The target is a lambda phage CII family protein from Escherichia, and the sequence used here may cover just one domain of it.

Target sequence: MSQTSYSKLSQRDIDRAETDLLINLSALTQRGLAKMIGCHESKISRTDWRFIASVLCAFGMASDISPI

The site is mostly helical. Target residues W49, F51, I52, V55, L56, F59 and M61 supply a hydrophobic surface, while K8, K43, D64 and S66 add charged and polar groups. The binder is an 85-residue minibinder with four helices.

Starting design: PSLKGQYIMKLIGYLIQGEEEPLRKIVKEISEAMSPDALASAFNSLKELRDAETDPASVRALEIMIEVVAKEMAKKAAEQAANNN

The predicted pose of the binder on its target:
């Protein structure tokens, strides 16, 4: 059974961070985010947001995804 | 936006674009601002993500981030040792 003993990388925390990212993405739009980053929209549409969320959780930055 | 908000956007952008040197630079900046405890946690977490990843581009990005975090950990440890005489 794969049960992690460290809560900072729990699947639930990653799911929450991914949701927060997608909420912020909807507010910025794919076109808006592409402009901010300086890349093509196709890179945004092909992005694995779960992977991005996992990295942010690893750095302890998940709480900063949803600015007030 | 906060200072951490600026780092988040840069980190996301470089992860999406797959550019290795900009990724090293932003992770170094993030790591320099982190406590030793936070760095150790990030190091272990990134290694766990790498071990679980199957996508070669994702694995490569994780390896870069792990290397940068490990170097900053070593730098902070050396600074503490120097202060202790």
């Amino acid at each position: 059974m794969s049960q992690t003993s460290y809560s900072k990388l729990s699947q639930r925390d990653i799911d929450r961070a991914e949701t927060d990212l997608l909420i912020n993405l909807s507010a910025l739009t794919q076109r808006g985010l592409a402009k901010m980053i300086g890349c093509h929209e196709s890179k945004i549409s092909r992005t694995d947001w779960r992977f991005i969320a996992s990295v942010l959780c690893a750095f302890g930055m998940a709480s900063d995804i949803s600015p007030i | 936006p906060s200072l951490k908000g600026q780092y988040i956007m840069k980190l996301i952008g470089y992860l999406i674009q797959g550019e290795e040197e900009p990724l090293r630079k932003i992770v170094k900046e993030i790591s320099e601002a982190m406590s030793p405890d936070a760095l150790a946690s990030a190091f272990n977490s990134l290694k766990e993500l790498r071990d679980a990843e199957t996508d070669p581009a994702s694995v490569r990005a994780l390896e870069i981030m792990i290397e940068v975090v490990a170097k900053e950990m070593a730098k902070k440890a050396a600074e503490q040792a120097a202060n202790n005489n």

Structures and outcomes alike come from computer prediction rather than measurement. Each mutant is built on, and compared with, the current lead, which is initially the starting design.

## Mutant 1: positions 8, 49 and 53

I8→W + L49→N + E53→D leaves predicted affinity about the same. The tryptophan keeps isoleucine's contacts with target L56 and D64, trades M61 for I65, and hydrogen bonds to the D64 backbone. Binder N49 only grazes target L9, S54 and V55, where leucine sat snugly, and position 53 stays peripheral. Gains and losses may cancel. The mutations are not kept.

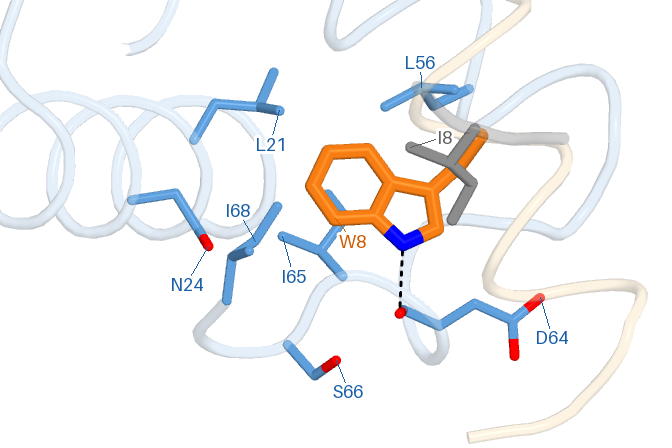
I8→W near target L56, D64 and I65, with the old side chain gray, the new one orange and target residues blue. Dashes in these pictures mark polar contacts in a single prediction; the text goes by what most predictions agree on, which may be fewer bonds.

## Mutant 2: three tyrosines

With V27→Y + S41→Y + E48→Y, predicted affinity hardly moves. Binder Y27 meets target F59 just as valine did. Position 41 shifts from target K8 to L9 and A58, while position 48 largely lets go of that same leucine. The larger rings rearrange contacts without a net benefit, and the lead stands.

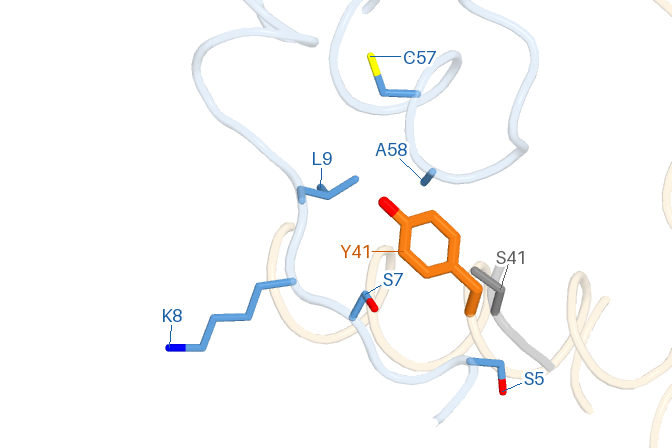
S41→Y beside target K8, L9 and A58.

## Mutant 3: positions 4, 8 and 62

K4→Y + I8→V + L62→P holds predicted affinity roughly level. Each position retains its partners: Y4 lies against target D64, V8 against target L56, M61 and D64, and P62 against target F51. Binder S58 loses its contact with that phenylalanine. Proline often disrupts helices, but this combination shows no net cost. It is not carried forward.

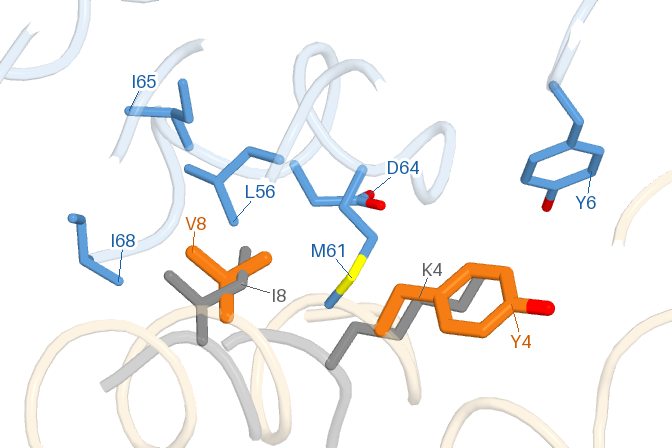
I8→V and K4→Y with target L56, M61 and D64.

## Mutant 4: glutamate at 41

S41→E makes no appreciable difference to predicted affinity. Like serine, the glutamate rests against target K8, and no salt bridge appears despite their opposite charges. The starting design remains the current lead.

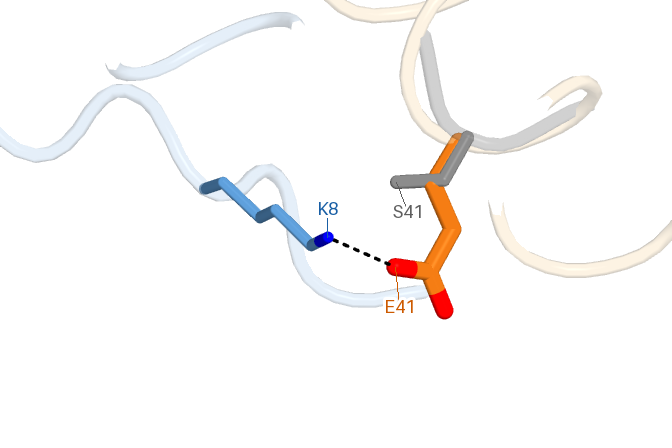
S41→E next to target K8.

## Mutant 5: positions 8, 16 and 41

After I8→V + I16→E + S41→D, predicted affinity falls. Binder I16 was nestled among target K43, I44, T47 and W49. E16 hydrogen bonds to target T47 and, through the backbone, K43, but gives up I44 and W49. Binder L15 also loses target I52. Meanwhile, binder V8 keeps its partners and D41 forms a salt bridge with target K8.

The likeliest explanation is that the new polar bonds cannot repay the lost hydrophobic contact at position 16, although that mutation is not tested alone.

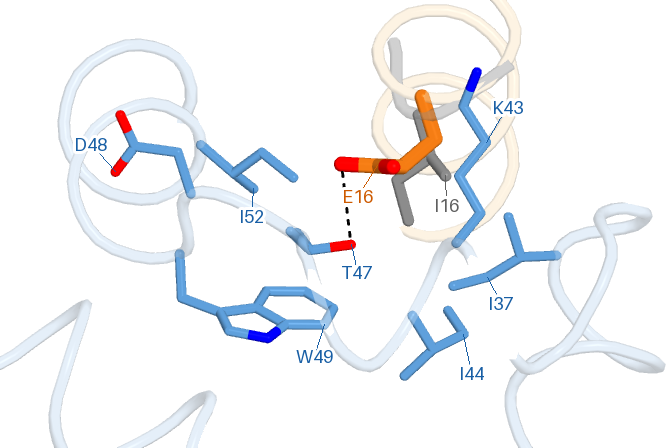
I16→E among target K43, I44, T47 and W49.

## Mutant 6: leucine at 13

G13→L lowers predicted affinity. Glycine only skimmed target I37, whereas leucine presses against it, and binder I16 picks up target I52. These added contacts do not explain the decline. Glycine stays.

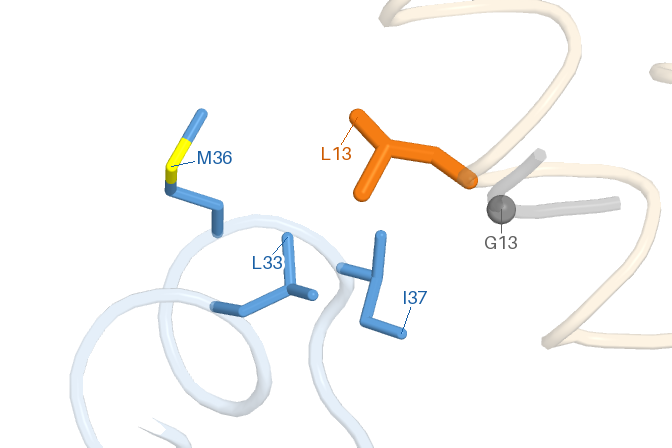
G13→L facing target L33, M36 and I37.

## Mutant 7: glutamine at 5

With G5→Q, predicted affinity rises. Glycine had no consistent partner, while glutamine lightly brushes target D64 and S66, and the neighboring binder K4 gains a salt bridge to D64. Glutamine also favors a helix far more than flexible glycine does, so it may help by steadying the start of helix 1. This mutant becomes the current lead.

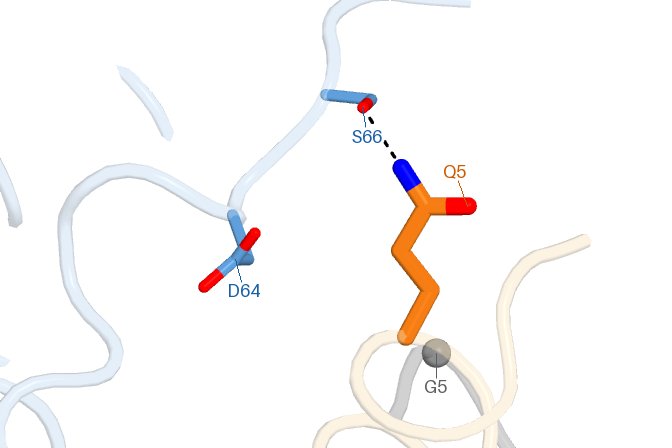
G5→Q near target D64 and S66.

## Mutant 8: histidine at 8

I8→H brings a fall in predicted affinity. Histidine stays against target M61 and D64 and hydrogen bonds to the M61 backbone, but it loses L56. Tryptophan and valine both reached that target leucine, and each was tolerated in at least one combination. This suggests that hydrophobic contact matters more here than exact size. I8 is retained.

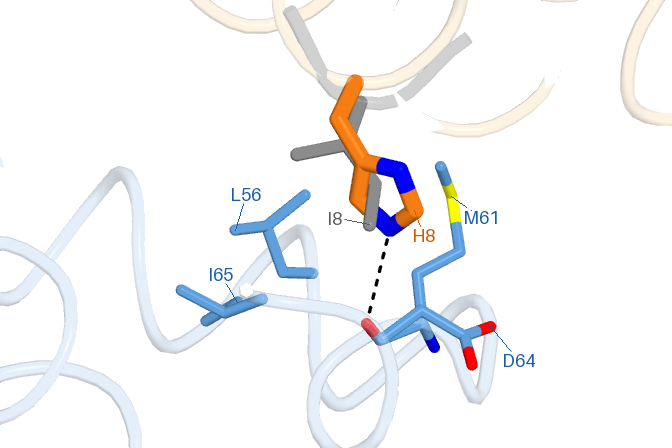
I8→H alongside target L56, M61 and D64.

## Mutant 9: glycine at 4

K4→G leaves predicted affinity essentially unchanged. The salt bridge and close contact with target D64 disappear, leaving only a faint touch on target M61. That bridge therefore seems dispensable, and it is unlikely to be the main reason G5→Q helped. The current lead is unchanged.

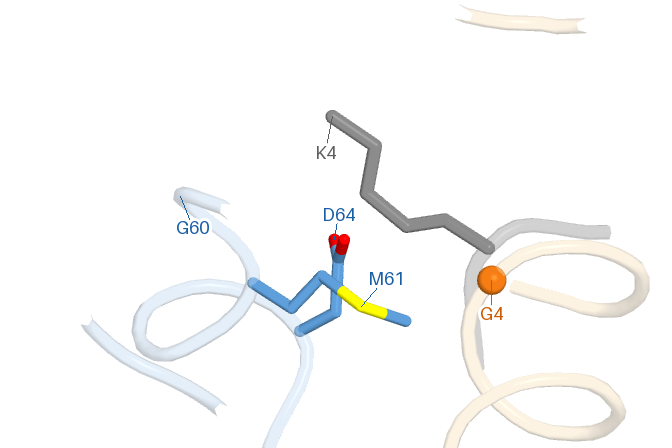
K4→G with target G60, M61 and D64.

## Mutant 10: positions 5, 56 and 58

For Q5→A + P56→K + S58→D, predicted affinity stays about where it was. Alanine drops the light contacts with target D64 and S66, and position 56 remains off the interface. Binder D58 keeps serine's contact with target F51 but brings a negative charge close to target D48.

Alanine is a good helix former, so its apparent tolerance fits the idea that replacing glycine steadies helix 1, though the other mutations could mask a cost. This set is not adopted.

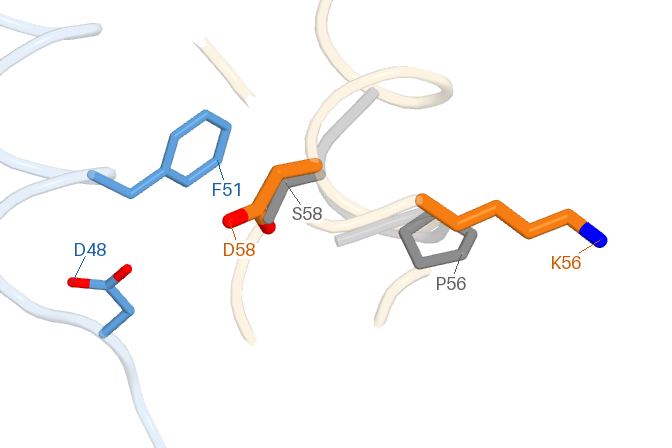
S58→D and P56→K, shown with target D48 and F51.

## Mutant 11: positions 4, 7 and 58

K4→Q + Y7→R + S58→D raises predicted affinity. Glutamine gives up lysine's salt bridge but lies against both M61 and D64 of the target. Binder R7, like the tyrosine before it, only grazes target M61. Binder D58 again touches target F51, with the like charge of target D48 nearby.

S58→D was part of a neutral set in mutant 10, which hints that the helix 1 mutations matter, but none can be credited individually. All three join Q5 in the current lead. In this structure, binder Q5 hydrogen bonds to target S66, binder S41 to the backbone of target Y6, and binder E48 to target S7.

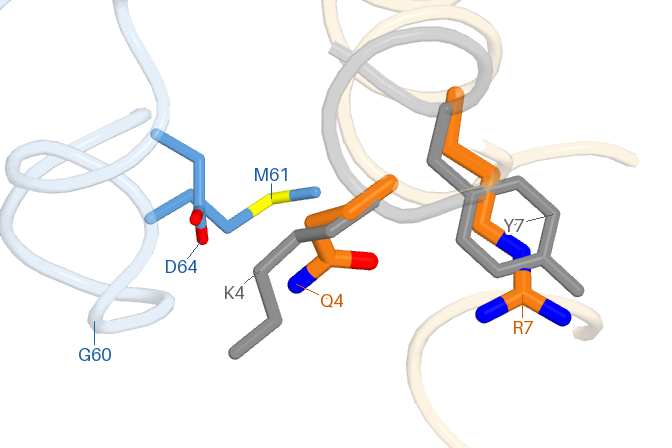
K4→Q and Y7→R near target G60, M61 and D64.

## Mutant 12: valine at 15

With L15→V, predicted affinity drops. Leucine reached target V55, but the shorter valine meets target I52 instead. Contacts also slip elsewhere: binder Q5 loses its bond to target S66, binder I16 leaves target I44, and binder A42 leaves target F59. Being hydrophobic is apparently not enough here, and leucine's reach or its better fit in a helix may help seat the binder. L15 stays.

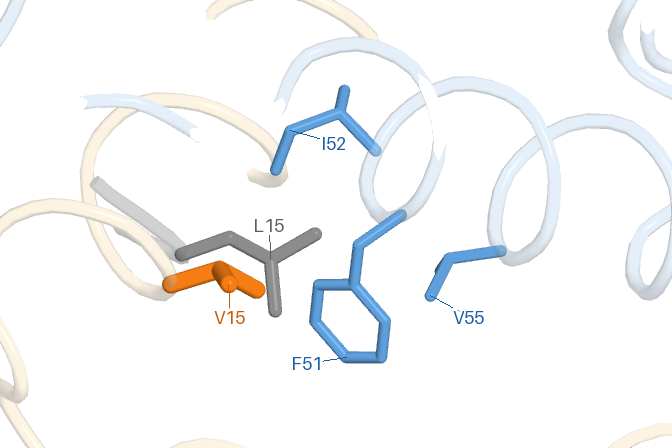
L15→V beside target F51, I52 and V55.

## Mutant 13: positions 15, 41 and 44

L15→V + S41→R + N44→H also sends predicted affinity down. Valine again misses target V55, this time settling on F51 and I52. Binder R41 loses serine's hydrogen bond to the backbone of target Y6, while binder H44 makes a new contact with that tyrosine. The links to target S66 and I44 vanish as before. L15→V was harmful alone, and its companions do not rescue it.

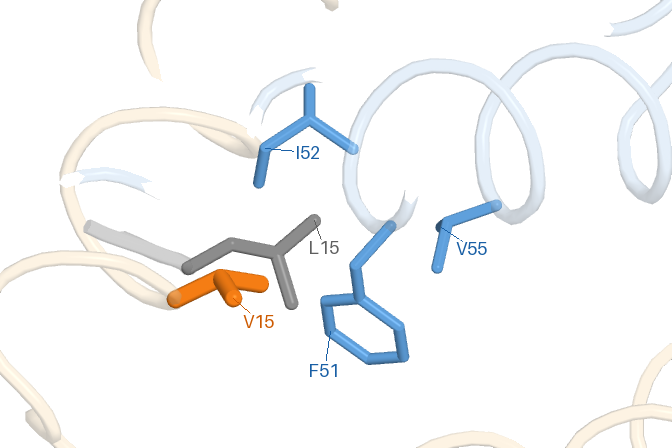
L15→V in the triple mutant, with target F51, I52 and V55.

## Mutant 14: positions 15, 48 and 65

Under L15→P + E48→G + M65→Y, predicted affinity falls sharply. P15 loses target V55 and G48 loses the hydrogen bond to target S7, and neither finds another partner. Y65 keeps methionine's contact with target V55 and adds F59. Proline and glycine both tend to destabilize helices, so a weakened fold may compound the lost contacts. The blame cannot be divided among the three mutations, and all are discarded.

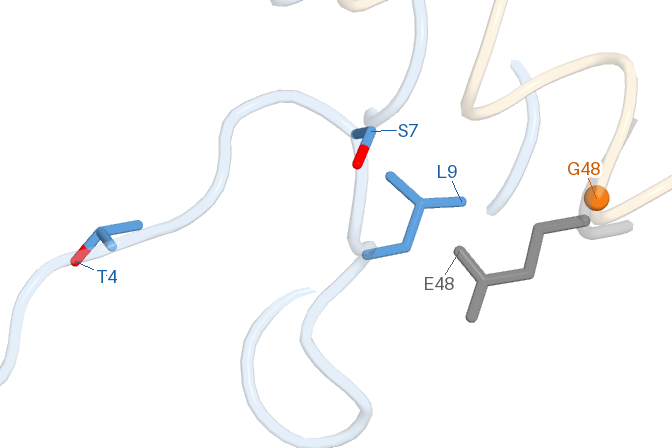
E48→G near target T4, S7 and L9.

## Mutant 15: arginine at 75

K75→R has little effect on predicted affinity, and the lead keeps its lysine. Neither side chain engages the target from this spot on helix 4. The hydrogen bond from binder Q5 to target S66 disappears without an evident penalty, a reason not to give that bond too much weight.

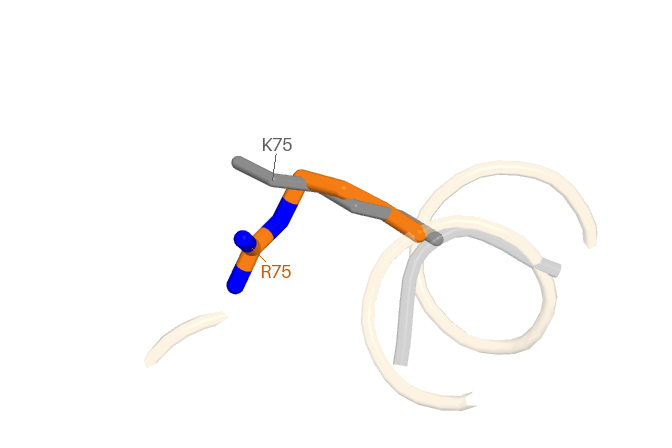
K75→R, with no target residue close enough to be drawn.

## Mutant 16: positions 5, 7 and 19

Q5→G + R7→Y + E19→D produces a large fall in predicted affinity. Positions 5 and 7 are back to their starting residues. Glycine loses the bond to target S66, Y7 remains only lightly in touch with target M61, and loop position 19 has no partner before or after. Binder Q4 also loses target M61, and binder I16 loses target I44.

The result agrees with the earlier benefit of G5→Q, although the other two mutations may contribute. The current lead holds.

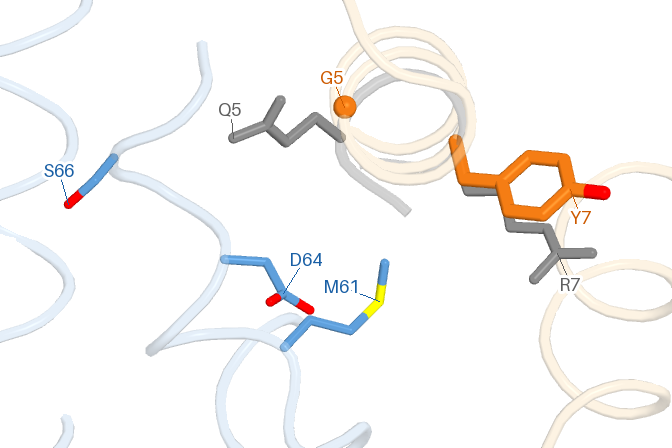
Q5→G and R7→Y with target M61, D64 and S66.

## Mutant 17: histidine at 5

Q5→H reduces predicted affinity. Histidine hovers near target D64, S66 and I68 without making glutamine's hydrogen bond. Binder Q4 gains a hydrogen bond to target D64 but parts from target M61. Since the S66 bond was expendable in mutant 15, histidine's weaker helix preference or the shift at Q4 may be the better explanation. Q5 is kept.

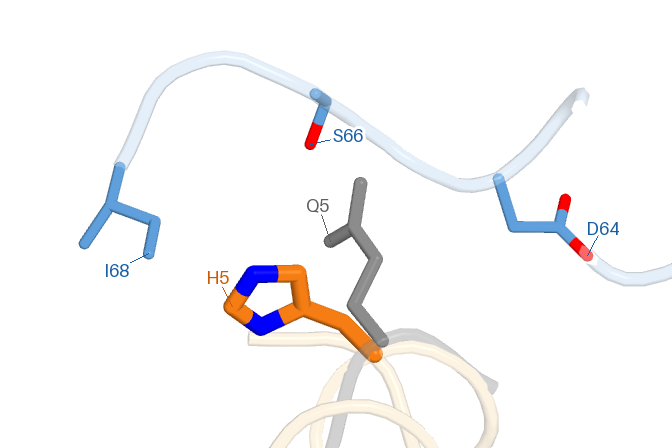
Q5→H near target D64, S66 and I68.

## The resulting design

The best design overall is mutant 11, which carries K4→Q + G5→Q + Y7→R + S58→D relative to the start. Its predicted affinity is far higher than the starting design's, and its interface is modelled with confidence.

Final design: PSLQQQRIMKLIGYLIQGEEEPLRKIVKEISEAMSPDALASAFNSLKELRDAETDPADVRALEIMIEVVAKEMAKKAAEQAANNN

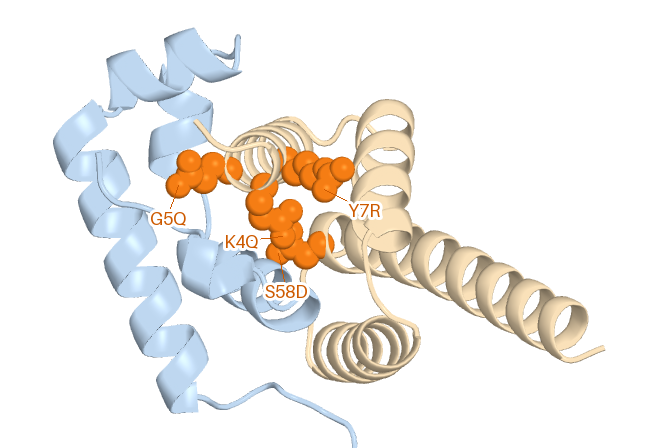
The whole final complex, with the target pale blue, the binder pale orange and side chains that differ from the start as orange spheres.

## What this target wants

The predictions favor a hydrophobic face on binder helix 1. Position 8 suits a nonpolar side chain that reaches target L56, position 15 a leucine against target V55, and position 16 an isoleucine beside target I44, W49 and I52. Binder I12, never varied, completes that face.

The rest of the binder extends the hydrophobic cover. Binder V27, I30, M34, A42, L46 and V69 surround target F59, binder L49 and M65 meet target V55, and binder L62 meets target F51. Binder S41, S45 and E48 add hydrogen bonds to the target loop from Y6 to K8. These roles rest mostly on the modelled structure, since few were probed alone.

Near target M61, D64 and S66, the predictions prefer a helix-friendly residue at binder position 5, with glutamine the best supported, accompanied by Q4, R7 and D58 as a set. They disfavor glycine or histidine at 5, histidine at 8, leucine at 13 and valine at 15. Proline at 15 and glutamate at 16 also look risky, though both appeared only in combinations. Above all, they favor keeping the hydrophobic contacts intact, since giving one up for a hydrogen bond or salt bridge never raises predicted affinity here.